Substitutions in a minibinder against a Nitrosopumilus glyoxalase-family protein

The target is the glyoxalase/bleomycin resistance protein/dioxygenase from Nitrosopumilus.

Target sequence: MMIDEIEGMTVMVSDQQKALDFYTEKLGFESKLDTDVAGFRWIVVGPPNSKTVLSLADPVNVEKWSEKKSTKLDLKIGTPTGIWFFTKNIDETYHELQSKGVEITKPEKQVWGGIMCTVYDQDKNSFGLVGDSEQH

Starting binder sequence: SRELDAESREAVSDLLTVIRDADSRGVSAAPSLGELEAFLGYSADARELVSAYREAEERGEDVRRVIAKFAARL

The two are predicted to dock like this:
């Protein structure tokens, strides 16, 4: 009866191909699924060693399916996702992402004690990036 | 192997497509199968396929045996 893991989360994107390119080429995520099933393109990505994945979903497709399901998802694009990524070296990751042209804020200590950047994807969906820093 | 009605055949075929794609990439299909089941609502045969896949993966068994088993029902 116990929940064993968080399996995945959905990120609403305006263009699934552009999103796939961003997450794989810029963030270094692995493509876990990209195929046409049930009349729609399904794209799943995640860090190479992560069990938890992100589904890159087109809100139009999600809206069509949600009409017959009890589960509803927030279909907004370009808003905070509430998802946090982790990195072992936040300073190194910040510089690498910035050099790739990723919109990212500088690492800053948070009131809760962690060091965090905010990362924006191609649609301005935003994520926390939390990590270790030797400056503390 | 027993015959499946058209709806069940389509669902099983779709899920096998997902499993084959994940296998070709060397990654787990489990999260992708979970997403599809949650949004699409599949038949008893499709749920049996998903359950068999998860069990095989958990036990470290070759998931391609699950593919072969359910493809034979098509």
């Amino acid at each position: 009866m116990m929940i064993d893991e968080i399996e995945g989360m959905t990120v609403m994107v305006s263009d699934q191909q552009k999103a796939l390119d961003f997450y794989t080429e810029k963030l270094g995520f692995e493509s876990k699924l990209d195929t046409d099933v049930a009349g729609f393109r399904w794209i799943v990505v995640g860090p190479p060693n992560s069990k938890t994945v992100l589904s890159l979903a087109d809100p139009v497709n999600v809206e069509k399916w949600s009409e017959k399901k009890s589960t509803k998802l927030d279909l907004k694009i370009g808003t905070p996702t509430g998802i946090w990524f982790f990195t072992k070296n936040i300073d190194e990751t910040y510089h690498e992402l910035q050099s790739k042209g990723v919109e990212i804020t500088k690492p800053e200590k948070q009131v809760w004690g962690g060091i965090m950047c905010t990362v924006y994807d191609q649609d301005k969906n935003s994520f926390g990036l939390v990590g270790d820093s030797e400056q503390h | 192997s027993r015959e499946l009605d058209a709806e069940s055949r389509e669902a099983v075929s779709d899920l096998l497509t997902v499993i084959r794609d994940a296998d070709s990439r060397g990654v787990s299909a489990a999260p992708s199968l979970g997403e599809l089941e949650a949004f699409l609502g599949y038949s008893a045969d499709a749920r049996e396929l998903v359950s068999a896949y998860r069990e095989a993966e958990e036990r470290g068994e070759d998931v391609r045996r699950v593919i072969a088993k359910f493809a034979a029902r098509l």

All structures and binding effects here are computed predictions, so experiments might show otherwise.

(1) The A30F mutant should bind the target far less avidly than the starting design. Binder A30, in helix 2, only grazes target E7, and with phenylalanine there the complex cannot be modelled reliably. The ring may be too large for the site, although no new contacts are available to confirm this.

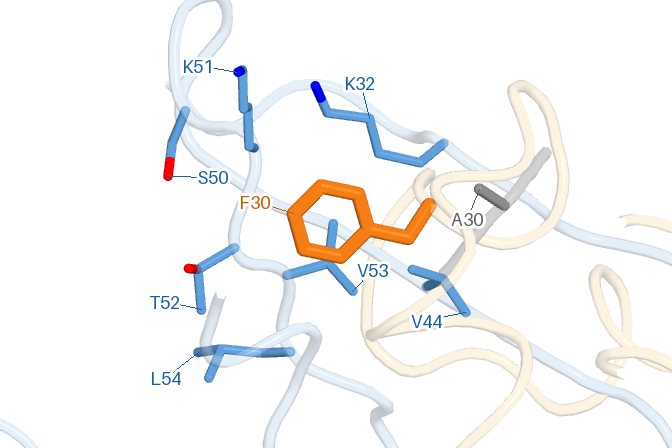
A30F laid onto the earlier design's pose near target K32, V44, K51 and V53, with the old side chain gray, the new one orange and target residues blue. In every panel, a dashed line is a polar contact in that particular model; only those that persist from model to model count as bonds in the text.

(2) Engagement of the target by the A38W+E58R mutant is predicted to intensify. In binder helix 2, A38 hardly reaches target K69, whereas W38 forms a backbone hydrogen bond with it and rests against target T71. Position 58, in helix 3, makes no lasting target contact as either residue. The indole plausibly extends the interface, but this pair does not separate the two effects. Both substitutions are carried forward.

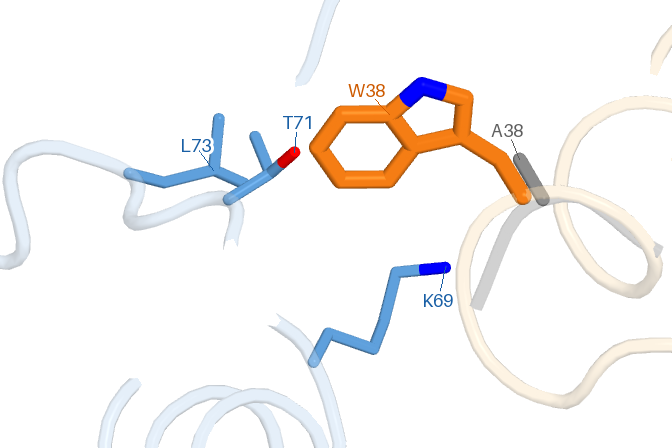
A38W with target K69, T71 and L73.

(3) Introducing D21Y+F39M into the binder greatly lowers its predicted affinity. Binder D21, in helix 1, lies against target L33 and hydrogen-bonds to the backbone of target D34, while F39, in helix 2, meets target W42, W65 and L73. The mutant has no dependable placement on the target, so the loss cannot be traced to either substitution.

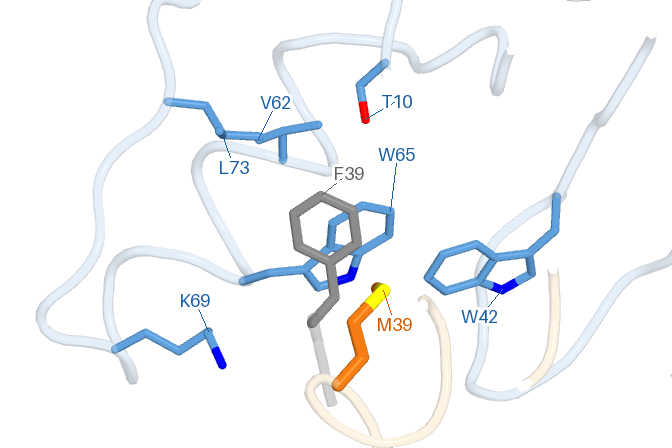
F39M laid onto the earlier design's pose, with target W42, V62, W65, K69 and L73.

(4) The F39W mutant should bind more avidly than the best design so far. Tryptophan keeps the contacts of phenylalanine with target W42, W65 and L73 and extends to V62, S66 and K69. Binder W38 also settles against target K69, while binder R25 loses its bond to the target S31 backbone and binder P31 leaves target E7. The larger ring appears to fill this partly aromatic site more completely. F39W is retained alongside A38W+E58R.

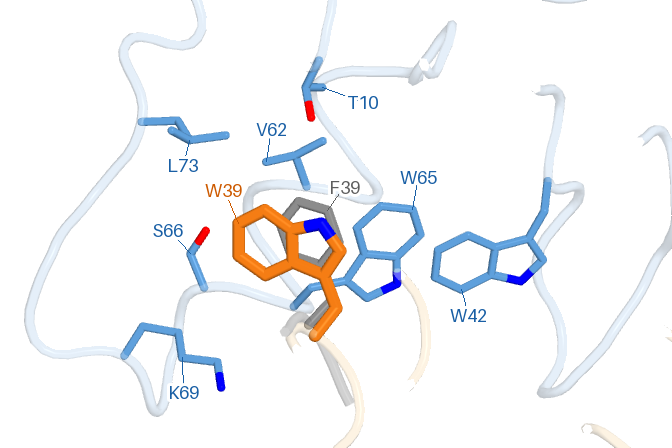
F39W among target W42, V62, W65, S66, K69 and L73.

(5) Engagement of the target is expected to wane with R25S. In binder helix 1, R25 hydrogen-bonds to target S31 and lies along K32 and L33, whereas serine only brushes K32. Binder V18 and D21 also lose contact with target L33. New hydrogen bonds from binder D21 and S32 to target T35 and W42, respectively, apparently do not make up for the reach of arginine.

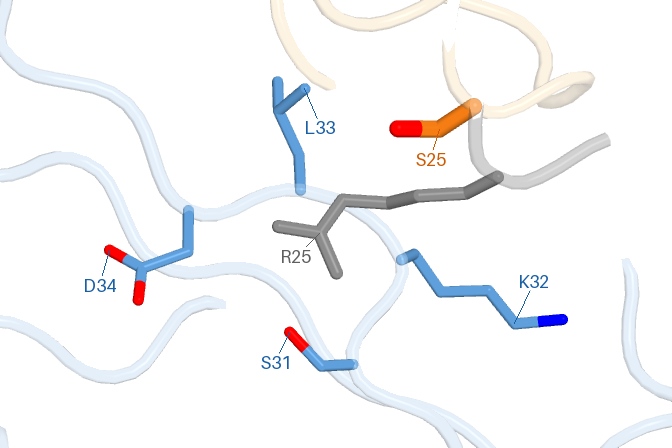
R25S with target S31, K32, L33 and D34.

(6) Introducing L40Y sharply lowers the computed affinity. Binder L40, in helix 2, rests on target W42, and the tyrosine mutant yields no trustworthy complex. A rigid ring with a polar tip may fit poorly where leucine sits, but that is an inference from chemistry alone.

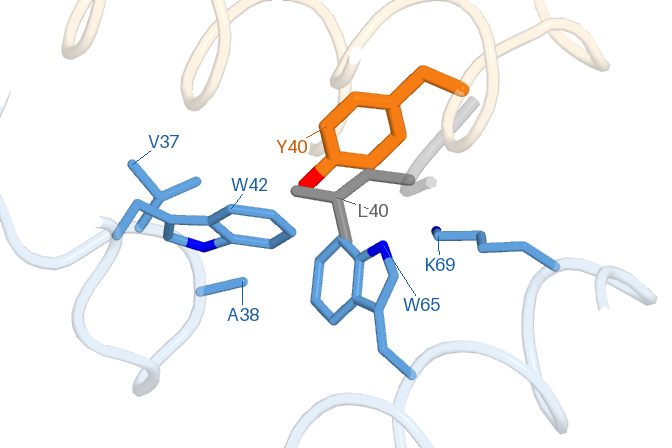
L40Y with target V37, A38, W42, W65 and K69.

(7) The D21Y mutant should bind less avidly than the best design so far. Aspartate touches only target L33, while tyrosine spreads over K32, L33 and D34 and hydrogen-bonds to S31. Binder R25, however, loses its hold on target S31, K32 and L33, suggesting that tyrosine displaces a useful neighbor. The penalty is milder than in mutant 3, which also carries F39M.

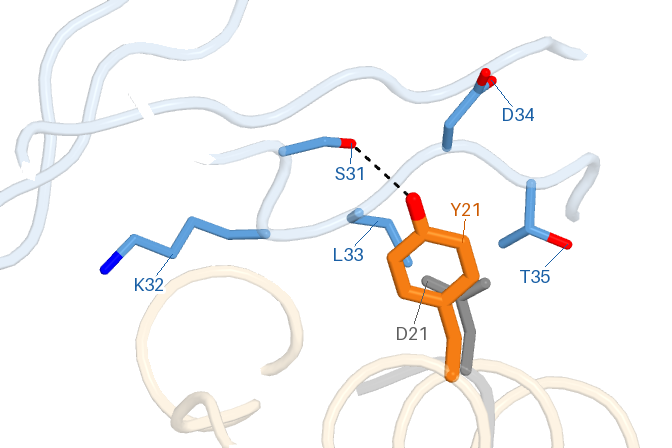
D21Y with target S31, K32, L33, D34 and T35.

(8) Modelled engagement by the D21T+E35N mutant falls steeply. Threonine preserves the contact of binder position 21 with target L33. In helix 2, N35 stays against target W42 but lacks the hydrogen bond that E35 makes to target S55, perhaps because it is shorter. Binder R25 also loses its bond to target S31. Neither substitution can be blamed alone.

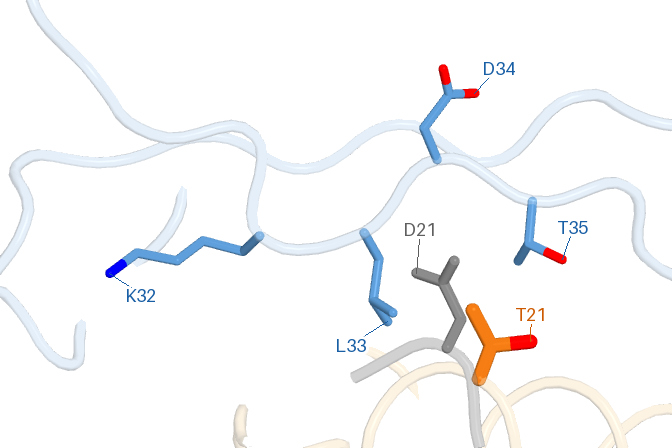
D21T with target K32, L33, D34 and T35.

(9) Introducing P31D greatly reduces the predicted affinity. Binder P31, early in helix 2, sits against target V53, and no reliable complex emerges with aspartate. A carboxylate would be a poor partner for valine and might be repelled by nearby target E5 and E7.

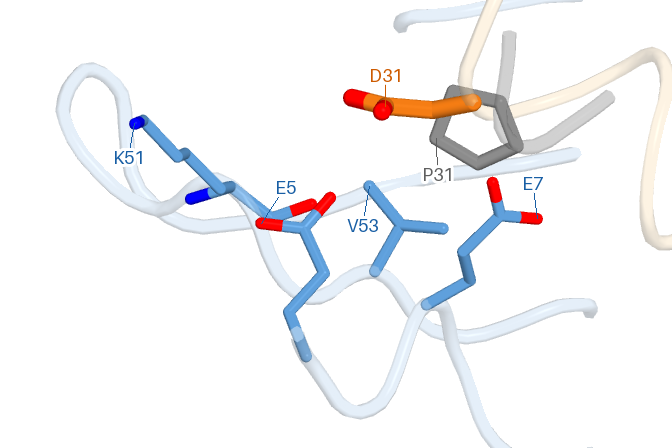
P31D with target E5, E7, K51 and V53.

(10) The V18L+L40I mutant should bind much less avidly than the best design so far. In binder helix 1, L18 keeps the contact with target L33 and adds T35. Binder position 40 moves from target W42 to target F40 and W65, and binder W39 loses target K69. Leaving W42 may be costly, but helix 1 also gains hydrogen bonds, and the contacts do not clearly explain so large a loss or assign it to one substitution.

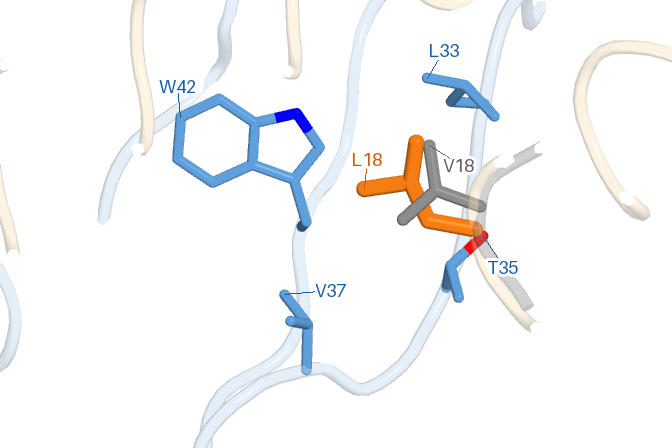
V18L with target L33, T35, V37 and W42.

(11) Engagement by the L36M mutant is predicted to remain about the same. In binder helix 2, methionine preserves the contact of leucine with target W42 and also reaches V37. Either hydrophobic side chain seems adequate, and the added contact brings no clear benefit. The design keeps L36.

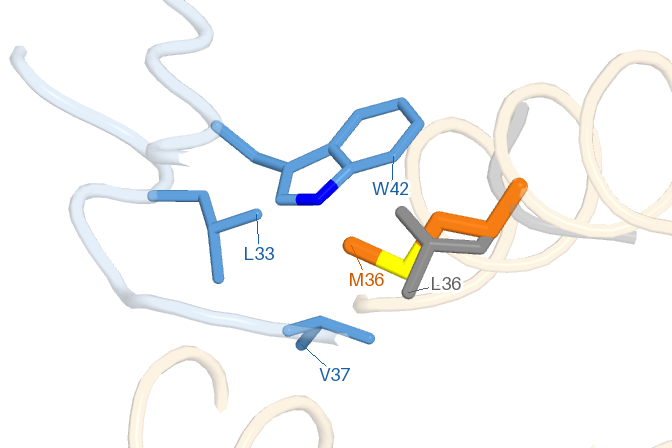
L36M with target L33, V37 and W42.

(12) Introducing E35A severely lowers the modelled affinity. Alanine still touches target W42 but cannot make the side-chain hydrogen bond to target S55. Binder P31 also loses target V53, and binder W39 loses target W42 and V62. The glutamate may therefore help to seat helix 2, consistent with mutant 8, which lacks the same bond.

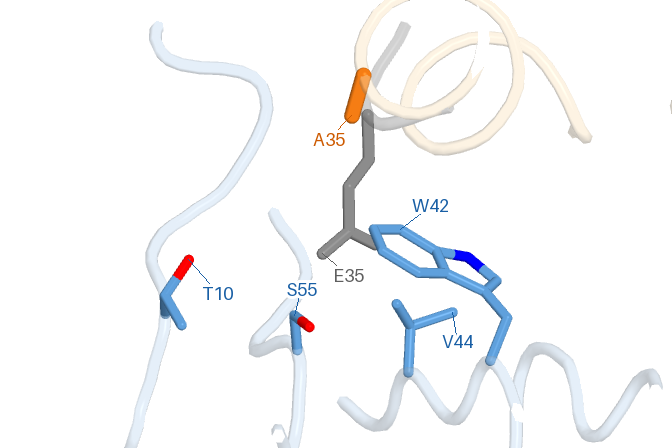
E35A with target T10, W42, V44 and S55.

(13) The W38A mutant should bind far less avidly than the best design so far. Restoring alanine removes both the packing and the backbone hydrogen bond with target K69, leaving only glancing contact with K69 and T71. Binder W39 and L40 also come away from target W42. Because R58 remains, this reversion isolates the value of W38, which may support its neighbors as well as making its own contacts.

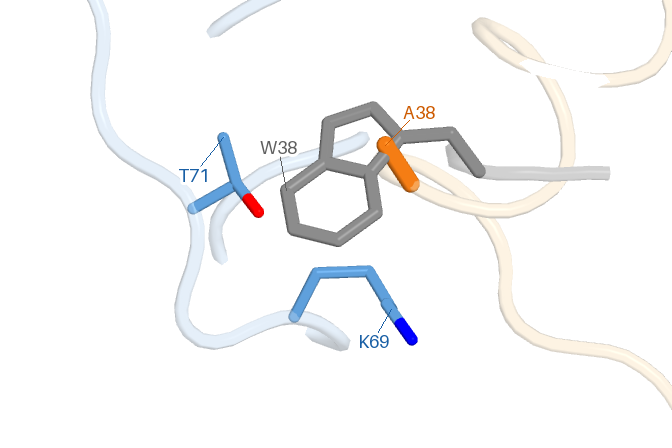
W38A with target K69 and T71.

(14) Engagement by the D21R+W39H mutant is expected to weaken greatly. Binder position 21 exchanges its contact with target L33 for a hydrogen bond to the D34 backbone, and binder R25 also loses target L33. Histidine keeps target W42 and W65 and makes a backbone hydrogen bond with K69, but no longer reaches V62, S66 or L73. The smaller, more polar ring may underfill the site, though D21R could share responsibility.

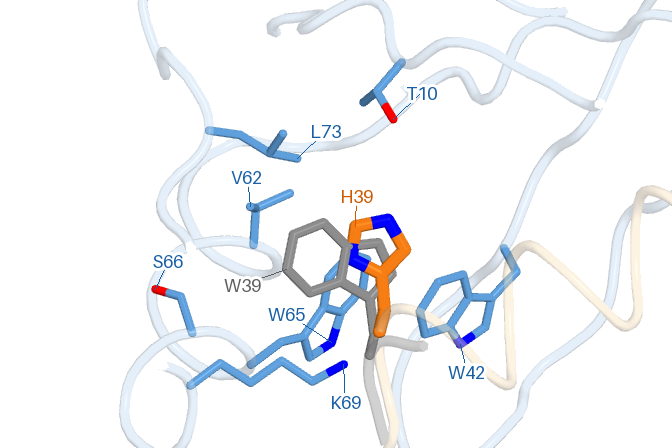
W39H among target W42, V62, W65, S66, K69 and L73.

(15) Introducing P31K causes a large drop in predicted affinity. Lysine gives up target V53, instead lying against E7 and hydrogen-bonding to the K51 backbone. The salt bridge from binder R54 to target E7 disappears. Since both charges fare badly at position 31, repulsion alone is an unlikely explanation, and the compact, nonpolar ring of proline probably matters.

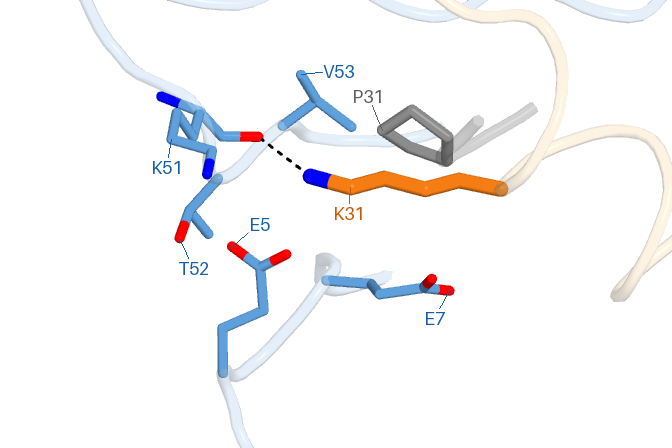
P31K with target E5, E7, K51, T52 and V53.

(16) The E35K mutant should bind much less avidly than the best design so far. Lysine stays against target W42 but hydrogen-bonds to T10 in place of S55. Binder W38 and W39 lose their packing with target K69, and binder L40 leaves target W42. Asparagine, alanine and lysine all preserve the W42 contact at position 35 while losing S55, which points to that hydrogen bond as the important feature.

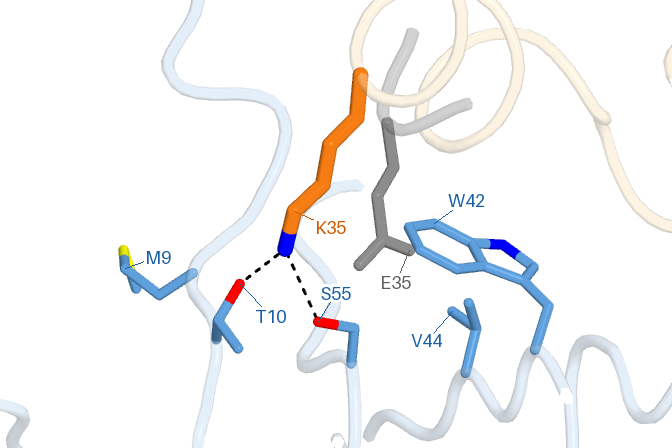
E35K with target M9, T10, W42, V44 and S55.

(17) Computed engagement by the D21S+A30Q mutant declines sharply. Binder position 21 shifts from target L33 to T35, and Q30 hydrogen-bonds to target E7, which alanine scarcely meets. Meanwhile binder V18, W38 and W39 lose their packing with target L33, K69 and W42, respectively. These losses may outweigh the new polar contacts, but the share of each substitution is unresolved.

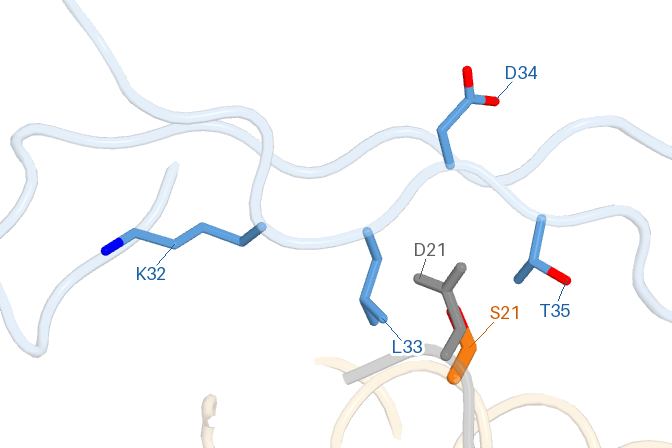
D21S with target K32, L33, D34 and T35.

(18) Introducing R25A lowers the predicted affinity. Alanine loses the hydrogen bond to target S31 and the contact with L33, and only skims K32. As with serine, binder V18 and D21 leave target L33 and binder W39 leaves target W42. The similar behavior of a polar and a nonpolar small residue suggests that this position needs a long side chain.

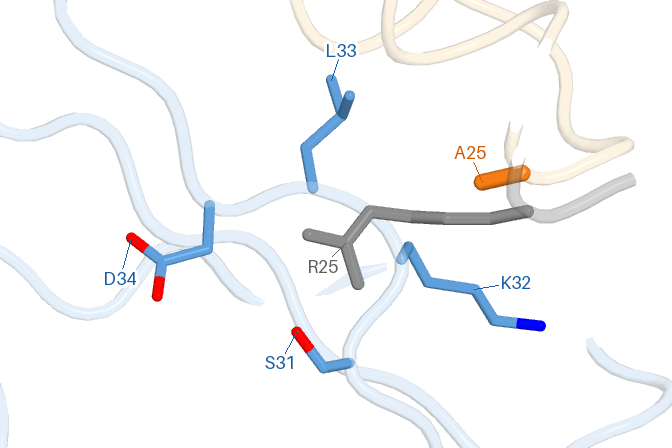
R25A with target S31, K32, L33 and D34.

(19) The R54Y mutant should bind far less avidly than the best design so far. Binder R54 reaches from helix 3 to form a salt bridge with target E7, whereas the uncharged tyrosine makes no sustained target contact. New contacts from binder T17 and D21 to target T35 apparently cannot replace the charge pair.

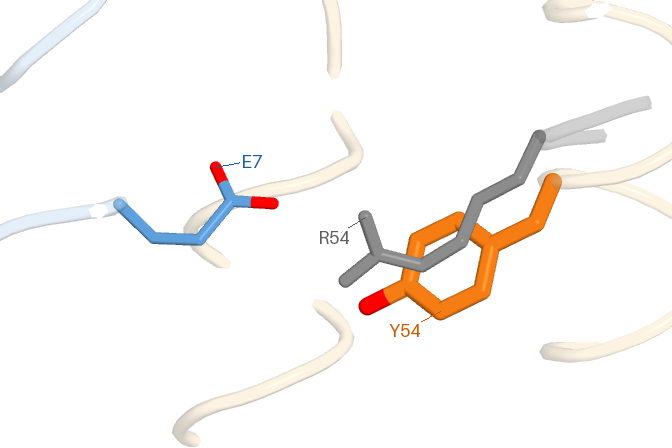
R54Y with target E7.

The best design overall is mutant 4, which carries A38W+F39W+E58R. Its interface is modelled with confidence, and it is predicted to bind far better than the starting design.

Final binder sequence: SRELDAESREAVSDLLTVIRDADSRGVSAAPSLGELEWWLGYSADARELVSAYREAERRGEDVRRVIAKFAARL

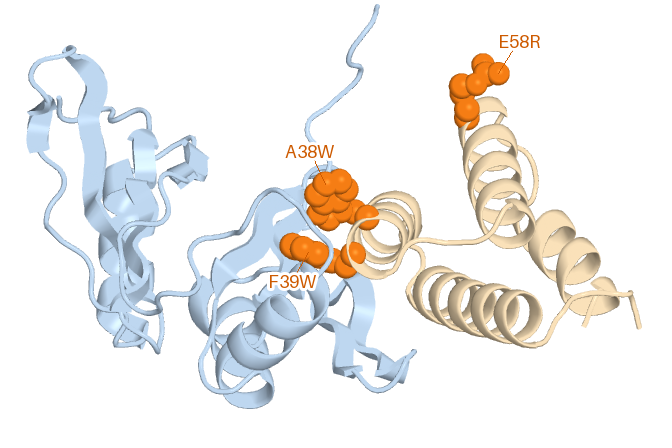
The whole final complex, with the target pale blue, the binder pale orange and the side chains changed by A38W+F39W+E58R as orange spheres.

The predictions favor a binder with adjacent tryptophans on helix 2. W39 covers the target patch formed by W42, V62, W65, S66, K69 and L73, and W38 lies against target K69. Aliphatic side chains at binder positions 36 and 40 add to the packing around target W42, with leucine or methionine acceptable at 36 and leucine preferred at 40. On the same helix, the predictions favor glutamate at 35 for its hydrogen bond to target S55, and proline at 31 against target V53.

Arginines on the other helices complete the favored interface. Binder R25 bonds to target S31 and lies along K32 and L33, beside the contacts of binder V18 and D21, while binder R54 pairs with target E7. R58 is carried along without evidence of a contribution of its own.

The predictions disfavor phenylalanine at binder position 30, tyrosine at 21, 40 or 54, either charge at 31, small residues at 25 or 38, and the tested replacements for E35. On this target, a new hydrogen bond or contact seldom appears to pay when it disturbs the tryptophan packing or the existing polar anchors.